# Mutations in a minibinder designed against a DUF4177 protein

The target was a DUF4177 domain-containing protein from Paracoccaceae, and the sequence used may cover only one domain. Its site consisted mainly of strands, bordered by a loop and a helix.

Target sequence: MTSTSRLFSPALLIALLLASPAGAECFADYKAKQESPYRLHYGVMKIDSDPCTMSDSVSATVSGRLQAAGWQLLSVQSVFDESGLESRKQDAGGYFLRF

Starting binder, a helical protein of 90 residues: QSFEEKVDILERMLLRLSEIMRDYGEIPHELERKLFRFLEEEVEKGEIDLERVIEIMIKNMIKFLKEKKIKDAKEIVRKFEEAIEEVKNQ

Co-folded model of the target and the binder:
């Protein structure tokens, strides 16, 4: 009556070792401008950055996408994972995950 | 000063404020977002009274620092007032 629980434990340990960590999505918030008409916006953008940290590569990615949409990057404010989205959503408004 | 120059001055003031807050070990993001949202609204109006906008930004900054009980609030305000003069002379 004791061998059944021992056979179960090894399978569970193997399954845990085979589980891949979920990839965390990466985001940046930023400030931008345009000149005709003159406008500013604060926005949030999903980026493909690993590690999810501030870098020149992040700034270049954000700038390039904004430029394609007629916006000039002023600055990247921060870089963060999914846990930072809710606190920024209201401030970004229509520029939340737009570009 | 042109409309665009006034907006540039105000954005540079916000960058200086964020640097000052970090120098005192504070996270500037929420205050910067609130003040930038105010600036977005003023820019959309198509005209800026620079001195009045600066006055309002300082009042809102002081209110924020008091409400959040920021330890070095007085020093942050003093440094920001110095930075305003520096930015306006560029």
């Amino acid at each position: 009556m004791t061998s059944t629980s021992r056979l179960f434990s090894p399978a569970l340990l193997i399954a845990l070792l085979l589980a891949s960590p979920a990839g965390a999505e990466c985001f940046a918030d930023y400030k931008a401008k345009q000149e005709s008409p003159y406008r500013l916006h604060y926005g949030v953008m999903k980026i493909d950055s690993d590690p999810c940290t501030m870098s020149d590569s992040v700034s270049a990615t954000v700038s390039g996408r904004l430029q394609a949409a007629g916006w000039q990057l002023l600055s990247v404010q921060s870089v963060f994972d999914e846990s930072g989205l809710e606190s920024r959503k209201q401030d970004a408004g229509g520029y939340f995950l737009r570009f | 000063q042109s409309f665009e120059e006034k907006v540039d001055i105000l954005e540079r003031m916000l960058l200086r404020l964020s640097e000052i807050m970090r120098d005192y070990g504070e996270i500037p993001h929420e205050l910067e977002r609130k003040l930038f949202r105010f600036l977005e609204e003023e820019v959309e109006k198509g005209e800026i009274d620079l001195e009045r906008v600066i006055e309002i930004m300082i009042k809102n900054m002081i209110k924020f620092l008091k409400e959040k009980k920021i330890k070095d609030a007085k020093e942050i305000v003093r440094k920001f007032e110095e930075a305003i003069e520096e930015v306006k002379n560029q």

Every structure and binding effect described here was a computational prediction, not a measurement.

The target's strands presented Lys31, Arg39, Leu40, His41, Tyr42, Leu74 and Gln77, its loop Tyr38, and its helix Arg88 and Asp91. The binder met them with its first two helices. Each candidate was made by mutating the reference, the best binder so far, which was initially the starting design.

## Candidate 1

In the binder's second helix, phenylalanine 36 was changed to tyrosine and leucine 39 to phenylalanine. Phe36 had rested against target Lys31, Leu40, His41, Tyr42 and Leu74, and Leu39 against target Leu40. With both installed, the candidate was predicted to be a far inferior binder and was set aside. It could not be placed reliably on the target, so no contacts explained the decline.

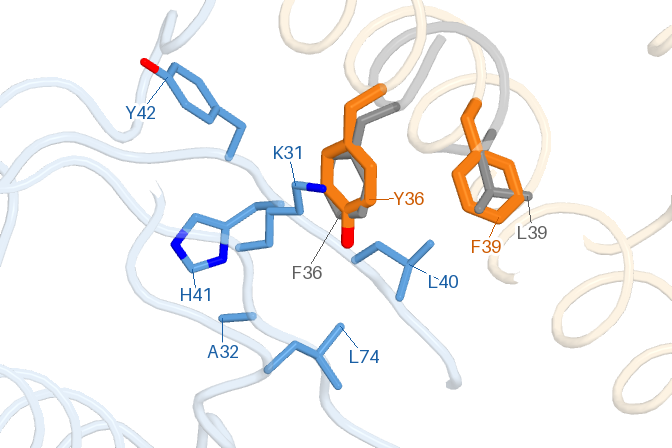
Phenylalanine 36 to tyrosine and leucine 39 to phenylalanine, with old side chains gray, new ones orange, and target residues including Leu40 and Tyr42 blue. Throughout, dashed lines are the polar contacts of just the one model drawn; only those that persist from model to model count as bonds in the text.

## Candidate 2

Phenylalanine 36, which lay across the target's strands, was mutated to isoleucine. This variant was predicted to bind far less tightly than the reference. No dependable bound arrangement emerged; a shorter, branched side chain may have covered the strands too poorly in this sequence.

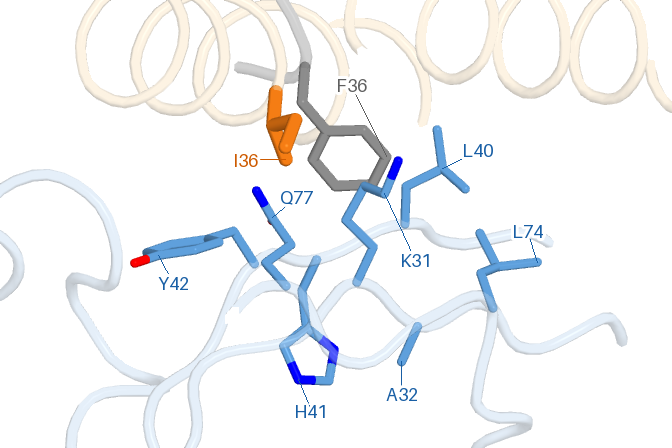
Phenylalanine 36 to isoleucine, with target Lys31, Leu40, Tyr42 and Gln77.

## Candidate 3

The mutations were leucine 35 to methionine in the second helix and valine 87 to leucine in the fourth. Neither original residue had consistently touched the target. The candidate was a weaker predicted hit than the reference. The replacements also made no lasting contact, leaving the result unexplained.

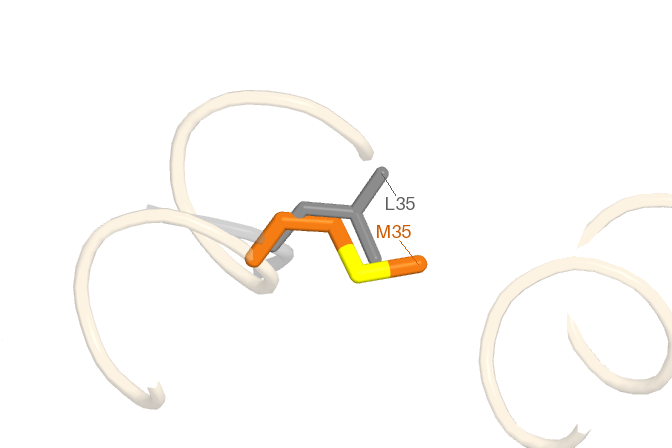
Leucine 35 to methionine, with no target residue near enough to draw.

## Candidate 4

Glutamate 32, in the second helix, was shortened to aspartate. It had formed a salt bridge with target Lys31 and a hydrogen bond to target Gln77. Following the mutation, the target was expected to be bound about as well as by the reference, which was retained. Asp32 kept the salt bridge, while both it and binder His29 lost contact with Gln77, suggesting that those contacts contributed little here.

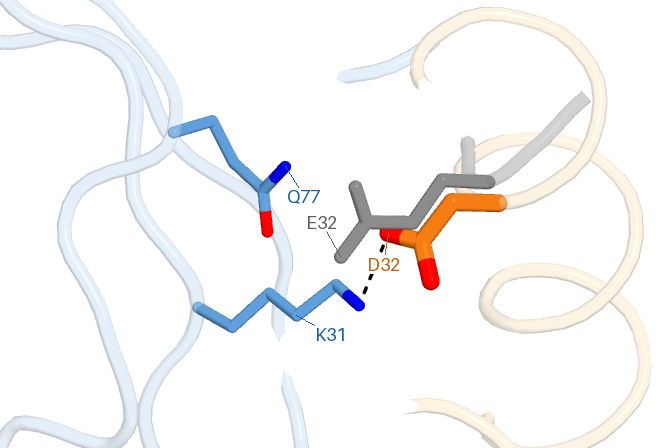
Glutamate 32 to aspartate, with target Lys31 and Gln77.

## Candidate 5

Phenylalanine 36, whose ring reached target Leu40 and Leu74, was mutated to valine. With valine in place, modelled binding was far worse. Val36 still touched target Lys31, His41 and Tyr42 but neither leucine. Binder Leu39 and Glu40 also lost interactions, and new first-helix contacts with target Lys33 and Leu74 apparently did not compensate. Reduced nonpolar packing was a likely cause in this background.

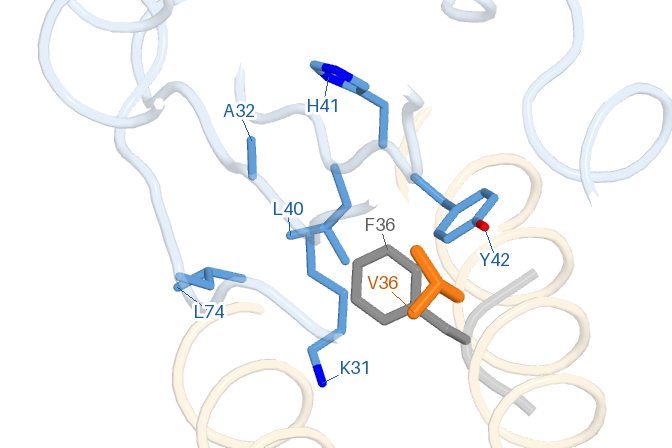
Phenylalanine 36 to valine, with target Lys31, Leu40, Tyr42 and Leu74.

## Candidate 6

Glutamate 11 to aspartate, in the first helix, accompanied phenylalanine 36 to leucine. Glu11 had paired with target Lys31 and touched target Leu74, both also neighbours of Phe36. The result was a far inferior binder by prediction. Its position on the target was uncertain, and the two effects could not be separated.

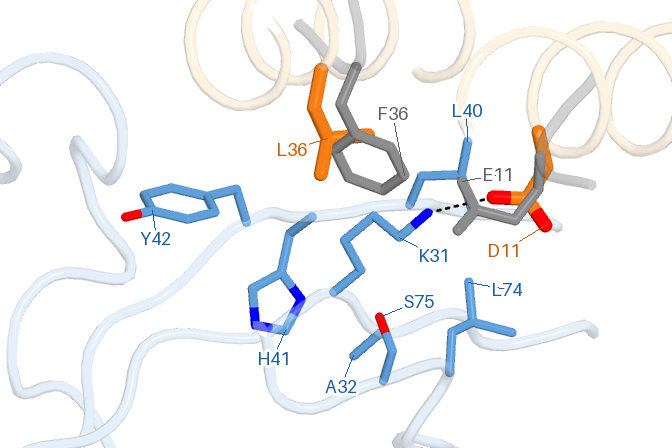
Glutamate 11 to aspartate and phenylalanine 36 to leucine, with target Lys31, Tyr42 and Leu74.

## Candidate 7

Lysine 6 to alanine, in the first helix, was combined with leucine 35 to methionine. Neither position had a persistent target contact. The variant was computed to bind less tightly than the reference. Neither replacement gained a contact, and binder Arg37 lost its hydrogen bond to the backbone of target Asp91. Met35, shared with candidate 3, may have disturbed the binder's own packing, but it was not isolated.

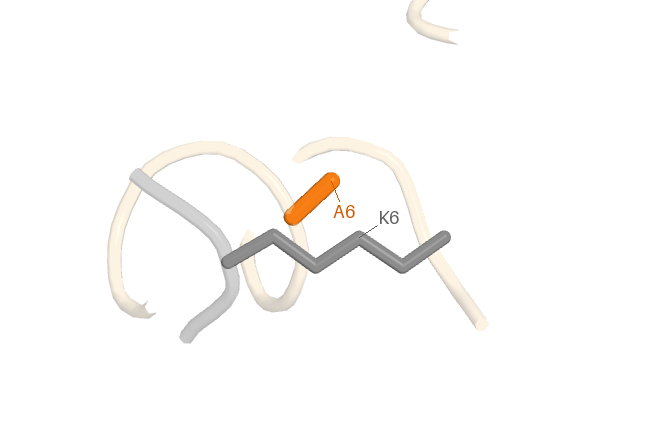
Lysine 6 to alanine, with no target residue near enough to draw.

## Candidate 8

Glutamate 40, in the second helix, was mutated to asparagine. It had lain against target Leu40 and His41 and hydrogen-bonded to the Tyr42 backbone. The candidate was a weaker hit in the prediction. Asn40 bonded to the target's Leu40 backbone instead and no longer met His41, suggesting that it was too short for the original contacts. Binder Phe36 also lost target Leu74.

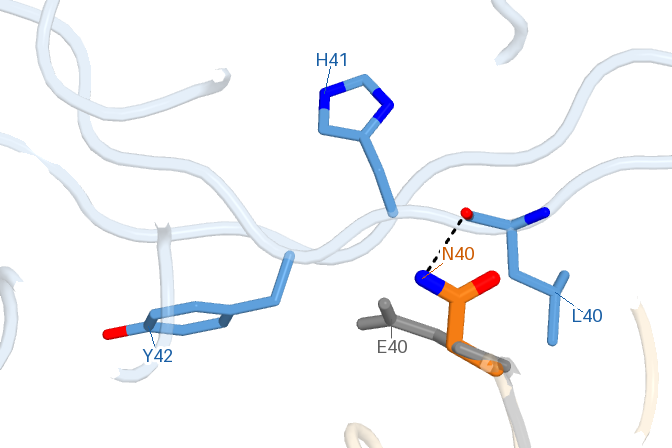
Glutamate 40 to asparagine, with target Leu40, His41 and Tyr42.

## Candidate 9

Glutamate 32 was changed to tryptophan and glutamate 44, further along the second helix, to serine. The former had engaged target Lys31 and Gln77, the latter target Arg39. Following these mutations, the target was predicted to be bound far worse. No reliable complex was obtained. Added bulk or the loss of acids near basic target residues could have been responsible.

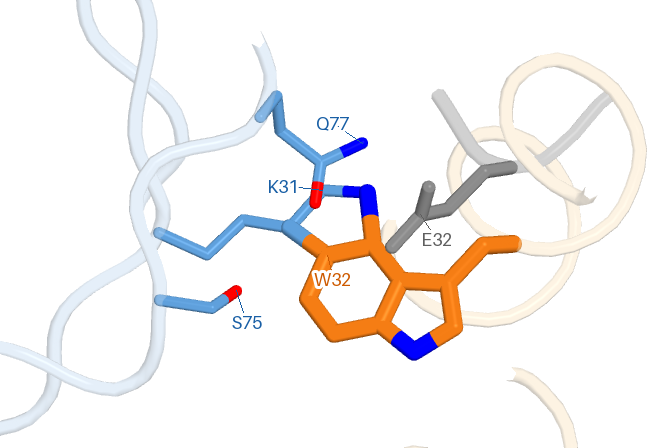
Glutamate 32 to tryptophan, with target Lys31, Ser75 and Gln77.

## Candidate 10

Arginine 33 to asparagine was paired with glutamate 40 to tyrosine, both in the second helix. Arg33 had touched target Tyr42 and formed a salt bridge with target Asp91; Glu40 had held the target strand from Leu40 to Tyr42. With both installed, the binder was expected to be far inferior. Its placement was unresolved, and neither mutation could be blamed alone.

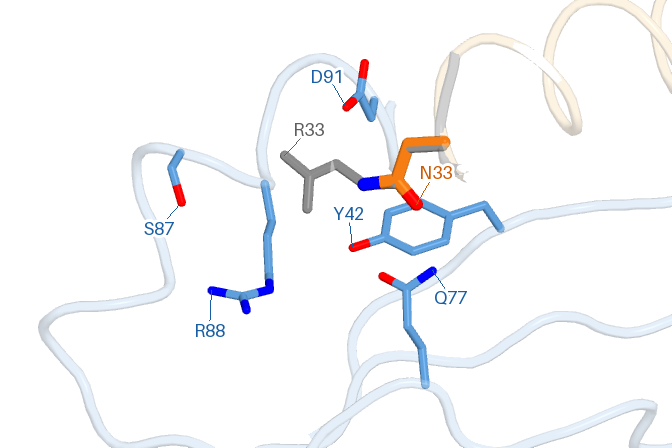
Arginine 33 to asparagine, overlaid on the earlier design's pose, with target Tyr42, Arg88 and Asp91.

## Candidate 11

Phenylalanine 36 to tyrosine was tested alone, adding a hydroxyl to the ring that sat on the target's strands. The variant was predicted to bind far less tightly. Tyr36 kept the ring's contacts except target Leu74, while binder Arg33 reached target Arg88 and binder Lys34 paired with target Asp91. The hydroxyl was probably costly to bury in a space suited to nonpolar groups.

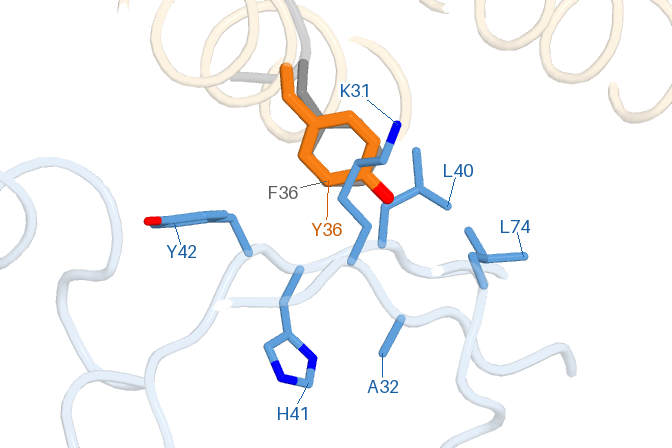
Phenylalanine 36 to tyrosine, with target Lys31, Leu40, Tyr42 and Leu74.

## Candidate 12

Glutamate 11 was mutated to tryptophan and histidine 29, in the second helix, to serine. Glu11 had contacted target Lys31 and Leu74, and His29 target Gln77. The candidate was a weaker computed hit than the reference. Trp11 lay against target Lys31, Leu74 and Ser75 but could form no salt bridge, and Ser29 had no stable contact. Either loss might have mattered, as might binder Phe36 parting from Leu74.

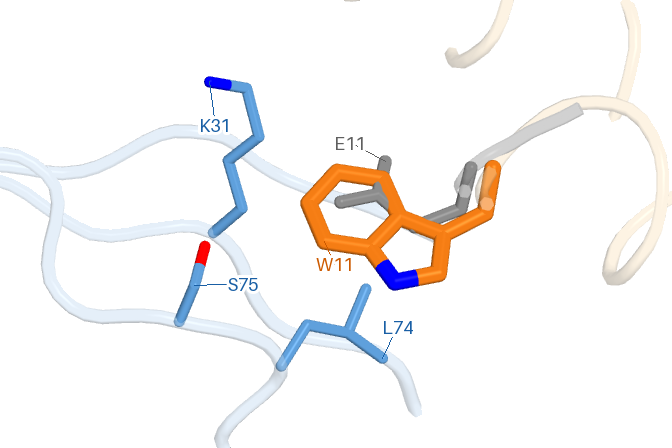
Glutamate 11 to tryptophan, with target Lys31, Leu74 and Ser75.

## Candidate 13

Aspartate 8 to glutamate and tyrosine 24 to alanine altered first-helix positions without regular target contacts. Following these mutations, the target was expected to be bound about equally well, and the reference stayed. Neither new residue engaged the target, consistent with tolerant positions.

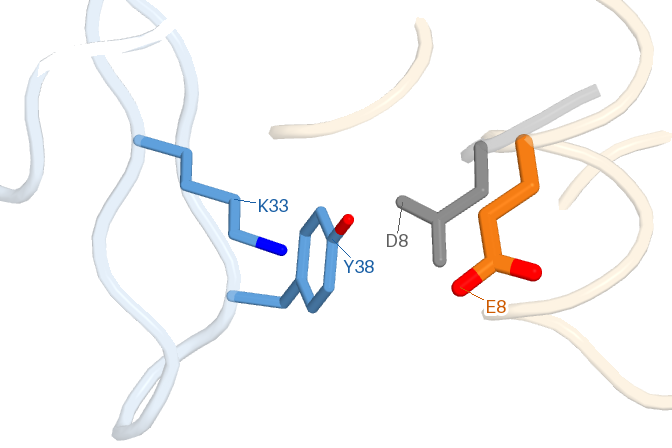
Aspartate 8 to glutamate, with target Lys33 and Tyr38.

## Candidate 14

Leucine 15 was changed to aspartate in the first helix and proline 28 to glycine in the second. Leu15 had only grazed target Lys31, and Pro28 had no sustained contact. With both in place, modelled binding was far better, and this candidate became the reference.

Asp15 formed a salt bridge with Lys31. Gly28 made no contact of note, but binder Glu26 now paired with target Arg88. An acid plausibly suited the lysine better than leucine had, and removing proline may have let the start of the second helix adjust. Their separate contributions remained unknown.

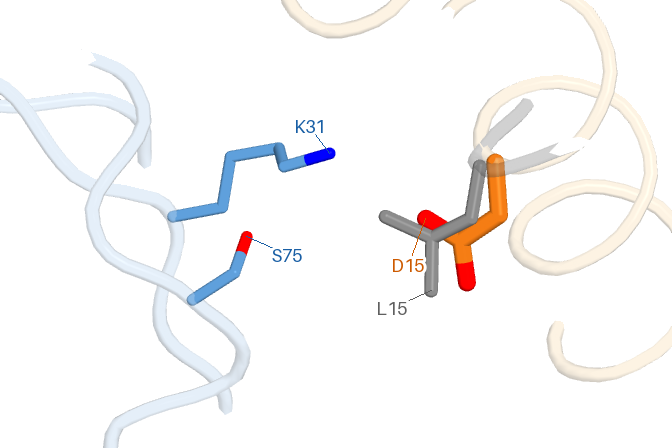
Leucine 15 to aspartate, with target Lys31 and Ser75.

## Candidate 15

Arginine 33 was mutated to asparagine and lysine 34 to glutamine. In the new reference both formed salt bridges with target Asp91, and Arg33 also touched target Tyr42 and Arg88 and hydrogen-bonded to the Ser87 backbone. The candidate was predicted to be a far inferior binder. Asn33 merely brushed the target, Gln34 had no lasting contact, and binder Asp15 lost its salt bridge. Removing the positive charges facing Asp91 was a likely cause.

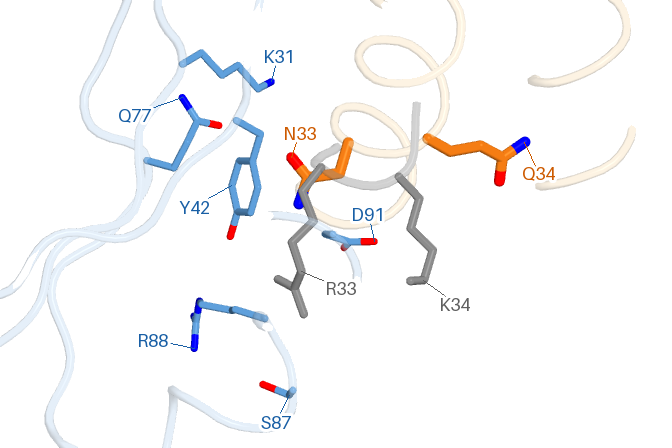
Arginine 33 to asparagine and lysine 34 to glutamine, with target Tyr42, Arg88 and Asp91.

## Candidate 16

Histidine 29 to serine was combined with glutamate 40 to histidine. His29 had touched target Gln77, and Glu40 target Leu40, His41 and the Tyr42 backbone. The variant was computed to bind less tightly than the reference. Ser29 disengaged, and His40 kept the packing without the backbone hydrogen bond. Binder Phe36, Arg37 and Glu44 also lost contacts, suggesting a less well seated second helix.

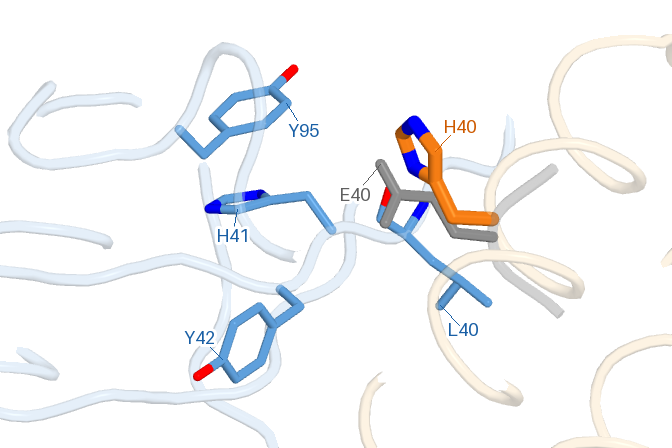
Glutamate 40 to histidine, with target Leu40, His41, Tyr42 and Tyr95.

## Candidate 17

Glutamate 32 was changed to leucine and phenylalanine 36 to isoleucine. In this reference Glu32 hydrogen-bonded to target Gln77, and Phe36 retained its original contacts. The candidate was a comparable predicted hit and was not carried forward. Leu32 only skimmed Gln77, Ile36 met target Lys31, Tyr42 and Gln77, and binder Val7 and His29 gained target Leu40 and Ser78, respectively. The contrast with candidate 2 suggested that Leu32, the inherited mutations, or both made isoleucine tolerable.

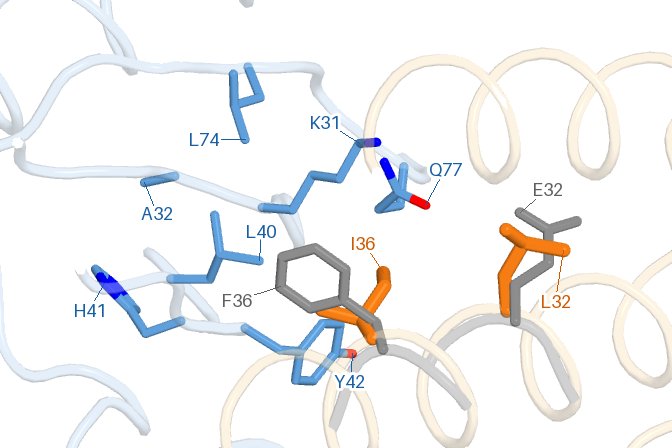
Glutamate 32 to leucine and phenylalanine 36 to isoleucine, with target Lys31, Tyr42 and Gln77.

## Candidate 18

Arginine 33, which spanned target Tyr42 and the helix bearing Asp91, was mutated to tyrosine. Following this mutation, the target was predicted to be bound far worse than by the reference. Tyr33 touched both residues and hydrogen-bonded to the Asp91 backbone, but the salt bridge and the bond to target Ser87 were gone. As with the asparagine variants, arginine's charge and reach appeared hard to replace.

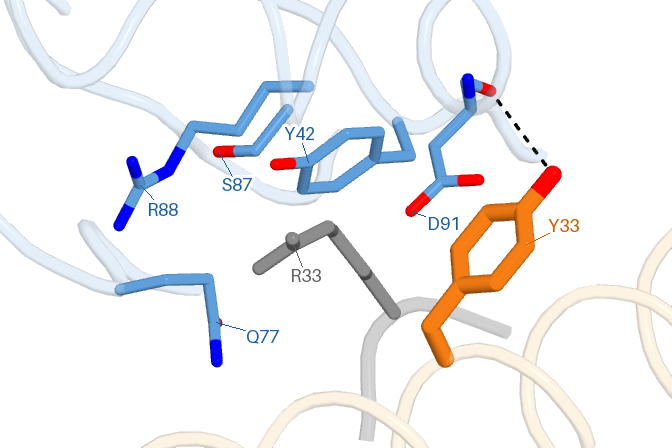
Arginine 33 to tyrosine, with target Tyr42, Ser87, Arg88 and Asp91.

## Candidate 19

Glutamate 32, the hydrogen-bond partner of target Gln77, was mutated to asparagine. With asparagine in place, modelled binding was better, and the candidate became the reference. Asn32 hydrogen-bonded to target Lys31, while binder Asp15 lost its salt bridge to that lysine. A compact neutral amide may have been easier to accommodate here, although the exchange of contacts did not clearly explain the gain.

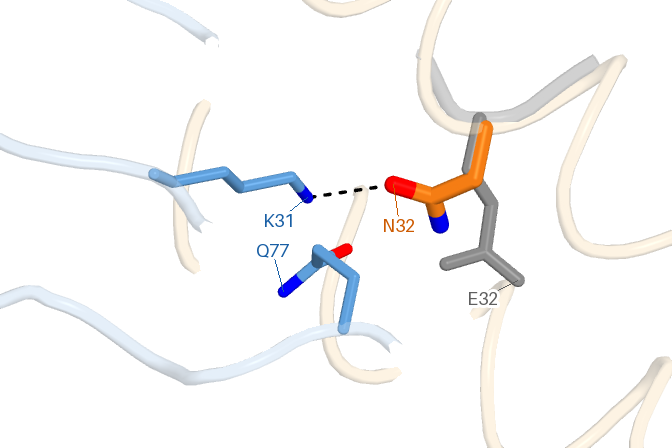
Glutamate 32 to asparagine, with target Lys31 and Gln77.

## The final design and the target's preferences

Candidate 19 was the best overall, carrying leucine 15 to aspartate, proline 28 to glycine and glutamate 32 to asparagine. It was predicted to bind far better than the starting design, with a confidently modelled interface.

Final binder: QSFEEKVDILERMLDRLSEIMRDYGEIGHELNRKLFRFLEEEVEKGEIDLERVIEIMIKNMIKFLKEKKIKDAKEIVRKFEEAIEEVKNQ

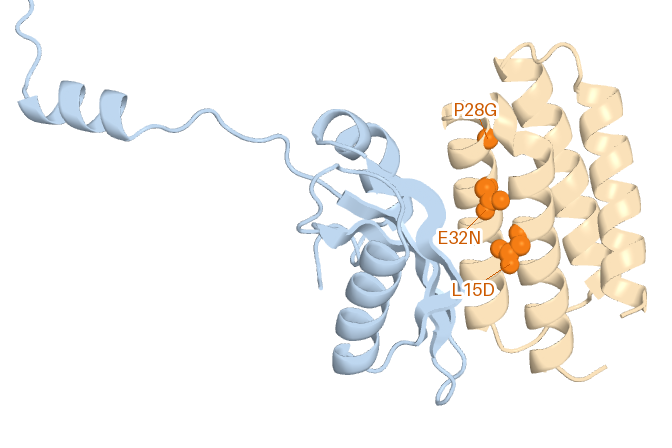
The final complex, with the target pale blue, the binder pale orange and side chains that differ from the start as orange spheres.

The predictions favored an interface carried by binder positions 33, 36 and 40. Arginine suited position 33, reaching across target Tyr42 to Asp91, with binder Lys34 and Arg37 alongside. Position 36 called for a nonpolar side chain on the strands, most dependably phenylalanine; isoleucine was tolerated in only one combination. Glutamate suited position 40, where it reached the target's Tyr42 backbone.

Near target Lys31, the predictions favored binder Glu11 and Asn32, and Asp15 when introduced with Gly28, although the Asp15 salt bridge did not persist. Binder Phe3, Val7 and Val43 covered target Tyr38 but were never varied. The predictions argued against removing the positive charge at binder position 33, placing tyrosine or valine at 36, or shortening Glu40 to asparagine, and, less certainly, against tryptophan at 11 or 32 and methionine at 35.